Nanobody design against a bacterial polymerase beta nucleotidyltransferase domain protein

The chemical problem at this site is one of mixed character. Aromatic and aliphatic side chains from the target's helices, strands and loops lie among acidic ones. Burying a nonpolar surface is generally favorable, while burying a carboxylate without a partner is costly, and a binder has to manage both within the reach of its loops. The target is a bacterial protein containing a polymerase beta nucleotidyltransferase domain, and the binder is a nanobody (VHH) of 124 residues.

Target sequence: MKGSQAKILEKSRPQTSVLDYSREELVALLREKLAAHPDVVQAFLHGSVAGGRAGAWSDLDLIIVARTAEPFIERARAFFNILEIGIPADILVYTPDEFAAMRALTTGFWKGFRENHIQLV

Starting nanobody: QVQLQESGGGLVQAGGSLRLSCAASGRTFDIYIMGWFRQAPGKEREFVAAVNLIRGTTYYADSVKGRFTISRDNAKNTVFLQMNSLKPEDTAVYYCAGTLPFERRFTASDFAYWGKGTQVTVSS

Backbone model:
Amino acid sequence: MKGSQAKILEKSRPQTSVLDYSREELVALLREKLAAHPDVVQAFLHGSVAGGRAGAWSDLDLIIVARTAEPFIERARAFFNILEIGIPADILVYTPDEFAAMRALTTGFWKGFRENHIQLV
Amino acid sequence: QVQLQESGGGLVQAGGSLRLSCAASGRTFDIYIMGWFRQAPGKEREFVAAVNLIRGTTYYADSVKGRFTISRDNAKNTVFLQMNSLKPEDTAVYYCAGTLPFERRFTASDFAYWGKGTQVTVSS
Repeated sequence: MKGSQAKILEKSRPQTSVLDYSREELVALLREKLAAHPDVVQAFLHGSVAGGRAGAWSDLDLIIVARTAEPFIERARAFFNILEIGIPADILVYTPDEFAAMRALTTGFWKGFRENHIQLV
Repeated sequence: QVQLQESGGGLVQAGGSLRLSCAASGRTFDIYIMGWFRQAPGKEREFVAAVNLIRGTTYYADSVKGRFTISRDNAKNTVFLQMNSLKPEDTAVYYCAGTLPFERRFTASDFAYWGKGTQVTVSS
């Protein structure tokens, strides 16, 4: 086997990584965490994990559709039980009306979402 | 229907400071990252700084690291760029920009919303 002489500069991966799980295991964990939230109407995993391109340092990219009166920027705090999985998450929370309007947009983000996501709820 | 409004530009001598503000109004749930680009005459628009509005992570172009600081006021949907130790090469129109999160680095094509720009002029 070809040995590497690469210099060891820092940690090669986080303590808990998306790579510690199969996608099926991650989906099951995420569904379990989301079950605590009866106001959730839909939820999706997207981004590199959903697309099969995740690395050791990848975040969980989540879109949650829920009934809420909170301002957009404050909504994610309600879902921080998801962080108990030990993997950083980018959590976007939309109302049903907001999501309906947003998913039709042609920007790169929403195009990417339409091409690659896994429905969780 | 997101509107971004810059303020705080002006004329300043080299070595001086300015603070730019950008207020977001309208439906701001399309904005997860806010930041600044600048464009000098005859040059392409270039990235300056950005902040992730939820996680608080900040990003800076190498040319401004240590001199510029980006910050935010969550209650007012406002982002600030504190520009210290200004140099003549910082002279440009500064644009506020906003977008949803993405994995790619900060190019102008990745930002969905733009302000009209504010002139910053640094004289010798």

Every structure here is a prediction, and every outcome is computed from those predicted interfaces rather than measured. Residues are numbered sequentially along each chain, not by an antibody scheme. Substitutions are always in the nanobody, and each mutant is made from and compared with the baseline, the best design up to that point. The first baseline is the starting nanobody, which the models cannot place on the target with confidence.

1. L100->V, in CDR3, is expected to reduce affinity. Valine keeps the position nonpolar but is shorter than leucine and branches closer to the backbone. Neither design has a reliable placement on the target, so the decline cannot be traced to a particular contact. The baseline keeps L100.

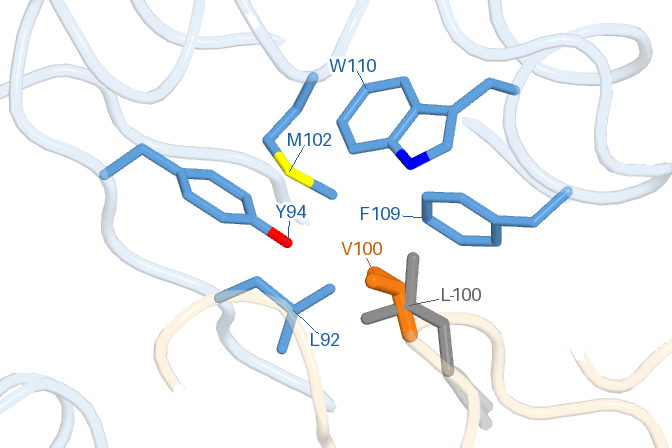
Close-up of L100->V with target L92, Y94, M102, F109 and W110, showing the old side chain in gray, the new one in orange and the target's residues in blue. Throughout, dashed lines are the polar contacts of just the one model drawn; the discussion ignores those that don't recur across predictions.

2. R55->L in CDR2 and L100->F in CDR3 together are expected to reduce affinity. The first removes a positive charge, and the second replaces a flexible aliphatic group with a broad ring. The complex is uncertain both before and after, and the effects of the two cannot be separated. Neither is kept.

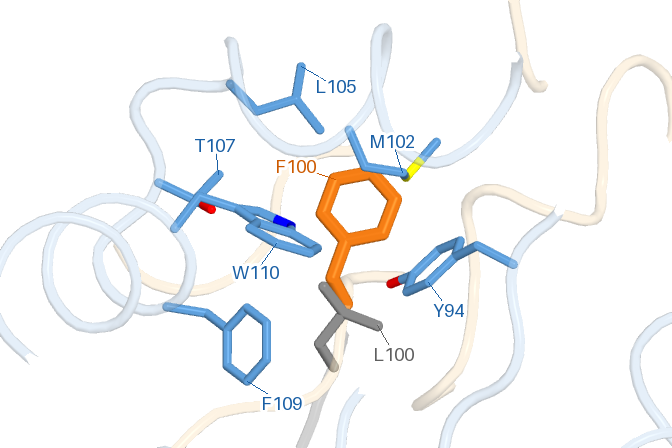
Close-up of L100->F with target Y94, M102, L105, T107, F109 and W110.

3. With L100->H in CDR3, the expectation is reduced affinity. Histidine brings a polar ring whose nitrogens generally need hydrogen-bond partners when buried. There is no dependable binding mode in which to check this, and the starting nanobody remains the baseline.

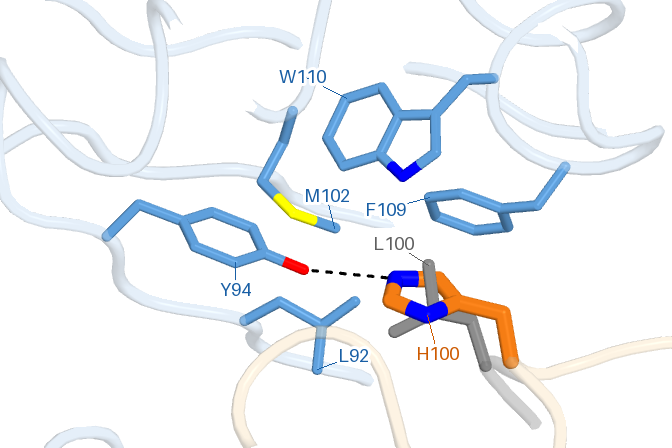
Close-up of L100->H with target L92, Y94, M102, F109 and W110.

4. L53->I, in CDR2, is expected to leave affinity about the same. The baseline gives no trustworthy view of L53, and in the mutant I53 makes no lasting contact with the target. The substitution only moves a branch within a nonpolar side chain of the same size, and it is not adopted.

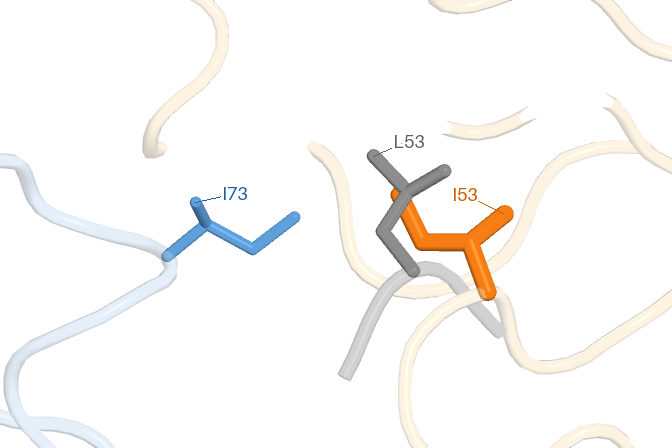
Close-up of L53->I with target I73.

5. The CDR3 substitution E103->F is expected to reduce affinity. It exchanges a carboxylate for a large hydrophobic ring, but the nanobody still finds no well-defined position on the target. Contacts therefore offer no explanation, and the baseline stands.

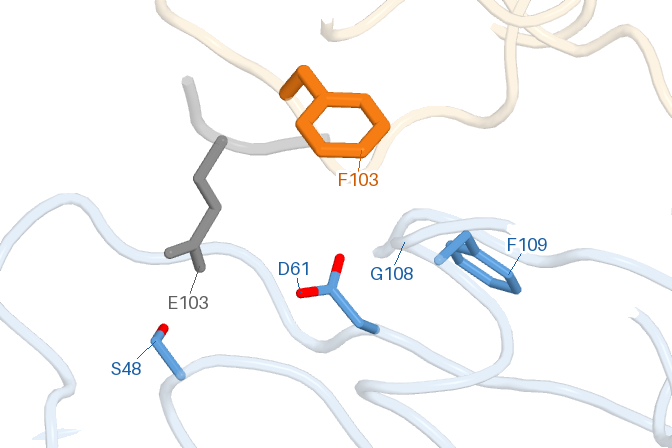
Close-up of E103->F with target S48, D61, G108 and F109.

6. P101->M and E103->D, both in CDR3, are expected to enhance affinity. Where the baseline had no reliable placement, the mutant's M101 now lies against target F109, a natural partner for a flexible, sulfur-containing side chain. D103 keeps the negative charge on a shorter stem and has no consistent target contact. It could still influence the loop's shape, so neither substitution can take the credit alone. Both enter the new baseline.

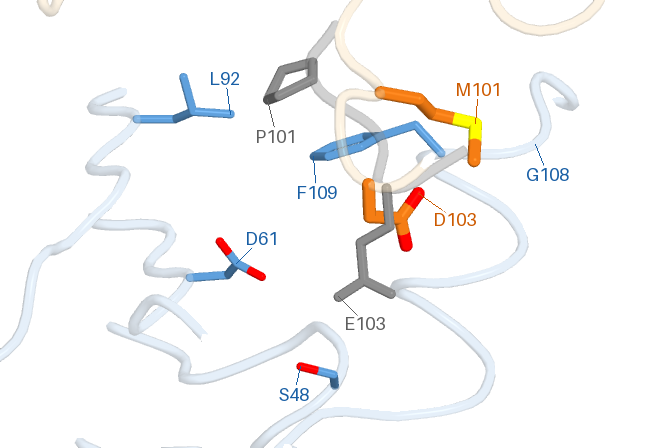
Close-up of P101->M and E103->D with target S48, D61, L92, G108 and F109.

7. For I31->L in CDR1, affinity is expected to be greatly reduced. I31 only grazes target F72, yet with leucine the complex is no longer predicted with confidence. So faint a contact does not explain a loss of this size. One possibility is that isoleucine's branching helps hold the loop in shape. I31 stays.

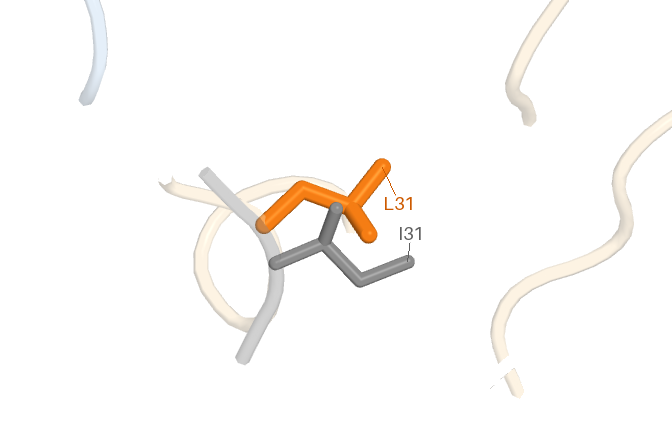
Close-up of I31->L, with no target residue near enough to be drawn.

8. Combining L53->F in CDR2 with L100->R in CDR3 is expected to reduce affinity sharply. In the baseline, L53 rests on target I73, while L100 sits against target F109 and W110. The mutant loses that defined binding mode. A charged guanidinium may be a poor substitute for leucine on this nonpolar surface, and the ring at 53 may be too bulky, but either or both could be responsible. Both leucines remain.

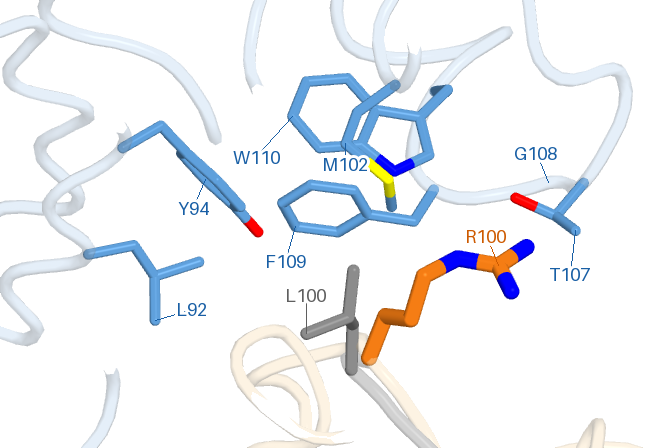
Close-up of L100->R, with the mutant laid onto the earlier design's pose, showing target L92, Y94, M102, T107, G108, F109 and W110.

9. Y32->V, in CDR1, is expected to enhance affinity. Y32 hydrogen-bonds to target D90 and leans on target L92, both in a strand. V32 gives up these contacts and instead meets target F72, in a helix. The inference is that a compact nonpolar group fits here well enough to outweigh the lost hydrogen bond, perhaps by letting CDR1 settle closer. V32 joins the baseline.

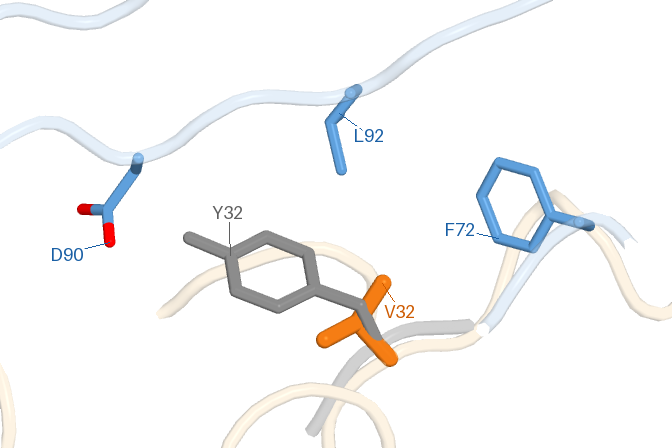
Close-up of Y32->V with target F72, D90 and L92.

10. Enhanced affinity is expected from F29->L in CDR1. F29 contacts target F72, Y94, E98 and M102, and its backbone hydrogen-bonds to target Y94. L29 no longer packs against Y94 but keeps the other contacts and the backbone bond. Elsewhere, nanobody R27 comes to rest on target L105, and nanobody R104 forms a salt bridge with target D59. The smaller side chain may let the whole nanobody seat better, which would account for a gain as far away as CDR3. L29 is carried forward.

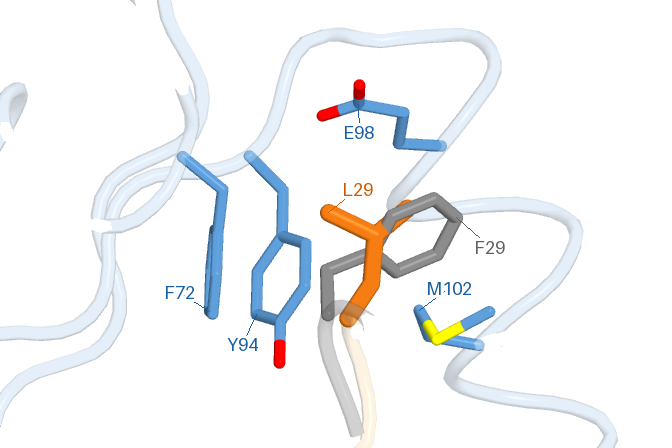
Close-up of F29->L with target F72, Y94, E98 and M102.

11. T28->N, also in CDR1, is expected to reduce affinity greatly. T28 has only a glancing contact with target F72, but the mutant cannot be placed reliably, and the contacts do not say why. Like I31, threonine branches next to the backbone and may help set the loop's conformation. The baseline retains T28.

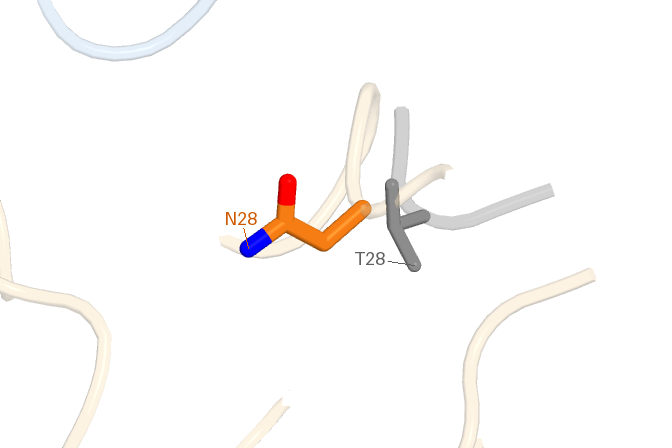
Close-up of T28->N, with no target residue near enough to be drawn.

12. The pair L53->D in CDR2 and F102->K in CDR3 is expected to cause a large reduction in affinity. In this baseline L53 only brushes target I73, and D53 does the same. F102 has no persistent target contact, while K102 just reaches target D90 without forming a salt bridge. Nanobody R27 also loses its contact with target L105. A carboxylate beside isoleucine and a lysine without a firm partner could each pay a cost in lost hydration, though this mutant cannot tell them apart. Both are discarded.

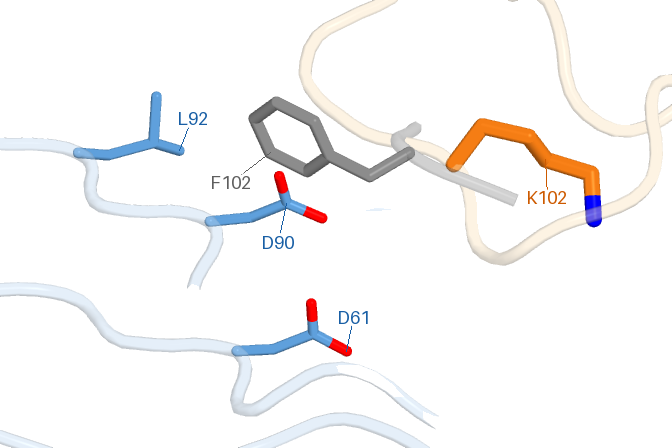
Close-up of F102->K with target D61, D90 and L92.

13. L29->Y with V32->L, both in CDR1, is expected to reduce affinity substantially. Y29 keeps the contacts with target F72, E98 and M102 and adds packing against target Y94, but the backbone hydrogen bond to Y94 disappears. L32 leaves target F72 for target L92, which the original tyrosine also touched. Larger side chains may push the loop out of its preferred seat. That reading agrees with mutants 9 and 10, although the share of each substitution is unknown. L29 and V32 stay.

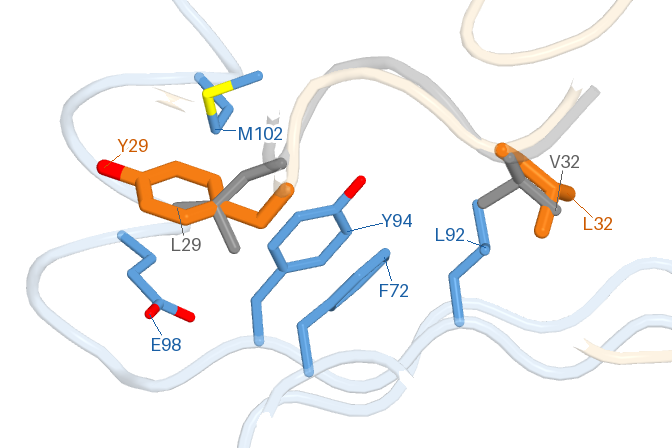
Close-up of L29->Y and V32->L with target F72, L92, Y94, E98 and M102.

14. M101->P and F102->A, in CDR3, are expected to enhance affinity greatly. M101 by now has only marginal contact with target F109, whereas the restored proline lies against target D90 and L92. Neither F102 nor A102 holds a steady contact, and in CDR2 nanobody N52 gains a hydrogen bond to target D90. Proline may stiffen the loop against the strand, and alanine may remove obstructing bulk, but neither is tested alone. The return of proline also cautions against crediting methionine for mutant 6. Both substitutions pass into the baseline.

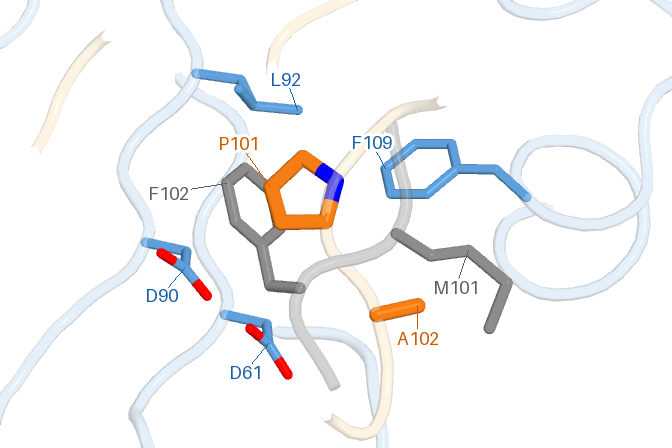
Close-up of M101->P and F102->A with target D61, D90, L92 and F109.

15. R27->H in CDR1 with L53->I in CDR2 is expected to leave affinity essentially unchanged. R27 rests on target M102 in this baseline, while H27 makes no sustained contact. I53 sits against target I73 just as L53 does. Unless the two effects cancel, the R27 contact matters little and position 53 accepts either isomer, in line with mutant 4. The baseline is kept.

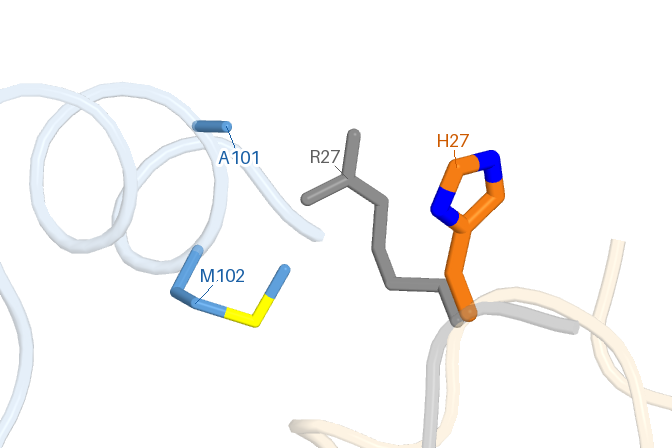
Close-up of R27->H with target A101 and M102.

The best design overall is mutant 14, which differs from the start by F29->L, Y32->V, F102->A and E103->D. Its interface is predicted with confidence, and its affinity is expected to be greatly enhanced over that of the starting nanobody.

Final nanobody: QVQLQESGGGLVQAGGSLRLSCAASGRTLDIVIMGWFRQAPGKEREFVAAVNLIRGTTYYADSVKGRFTISRDNAKNTVFLQMNSLKPEDTAVYYCAGTLPADRRFTASDFAYWGKGTQVTVSS

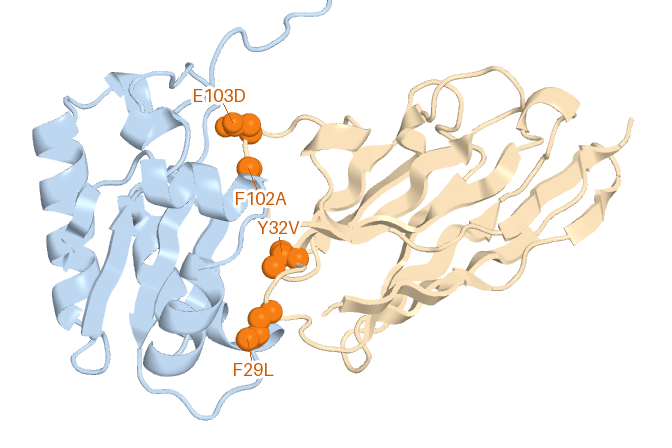
The whole final complex, with the target in pale blue, the nanobody in pale orange and the side chains that differ from the start as orange spheres.

For this target, the predictions favor modestly sized nonpolar side chains on the hydrophobic surface. In CDR1, leucine at 29 meets target F72, E98 and M102 while bonding through its backbone to target Y94, and valine at 32 also meets target F72. In CDR2, leucine or isoleucine at 53 joins I54 on target I73. In CDR3, leucine at 100 covers target L92, F109 and W110, and proline at 101, favored together with alanine at 102, lies on target D90 and L92. Nanobody R27 on target M102 and nanobody A112 on target T107 add further packing.

The modelled interface also supplies polar partners. Nanobody R55 forms salt bridges with target D59 and D90, and nanobody R104 with target D59. Nanobody N52 hydrogen-bonds to target D90, and nanobody D30 hydrogen-bonds to target W110 while resting on target M102. None of these residues was substituted on its own, so their individual importance is untested.

The predictions disfavor aromatic bulk at nanobody positions 29 and 32, and every replacement tried for L100, although those came either in pairs or without a reliable complex. They also disfavor the mutants carrying a ring or a charge at 53, again only in combination. Finally, they favor leaving T28 and I31 alone, since even conservative substitutions at these lightly contacting positions are expected to reduce affinity greatly.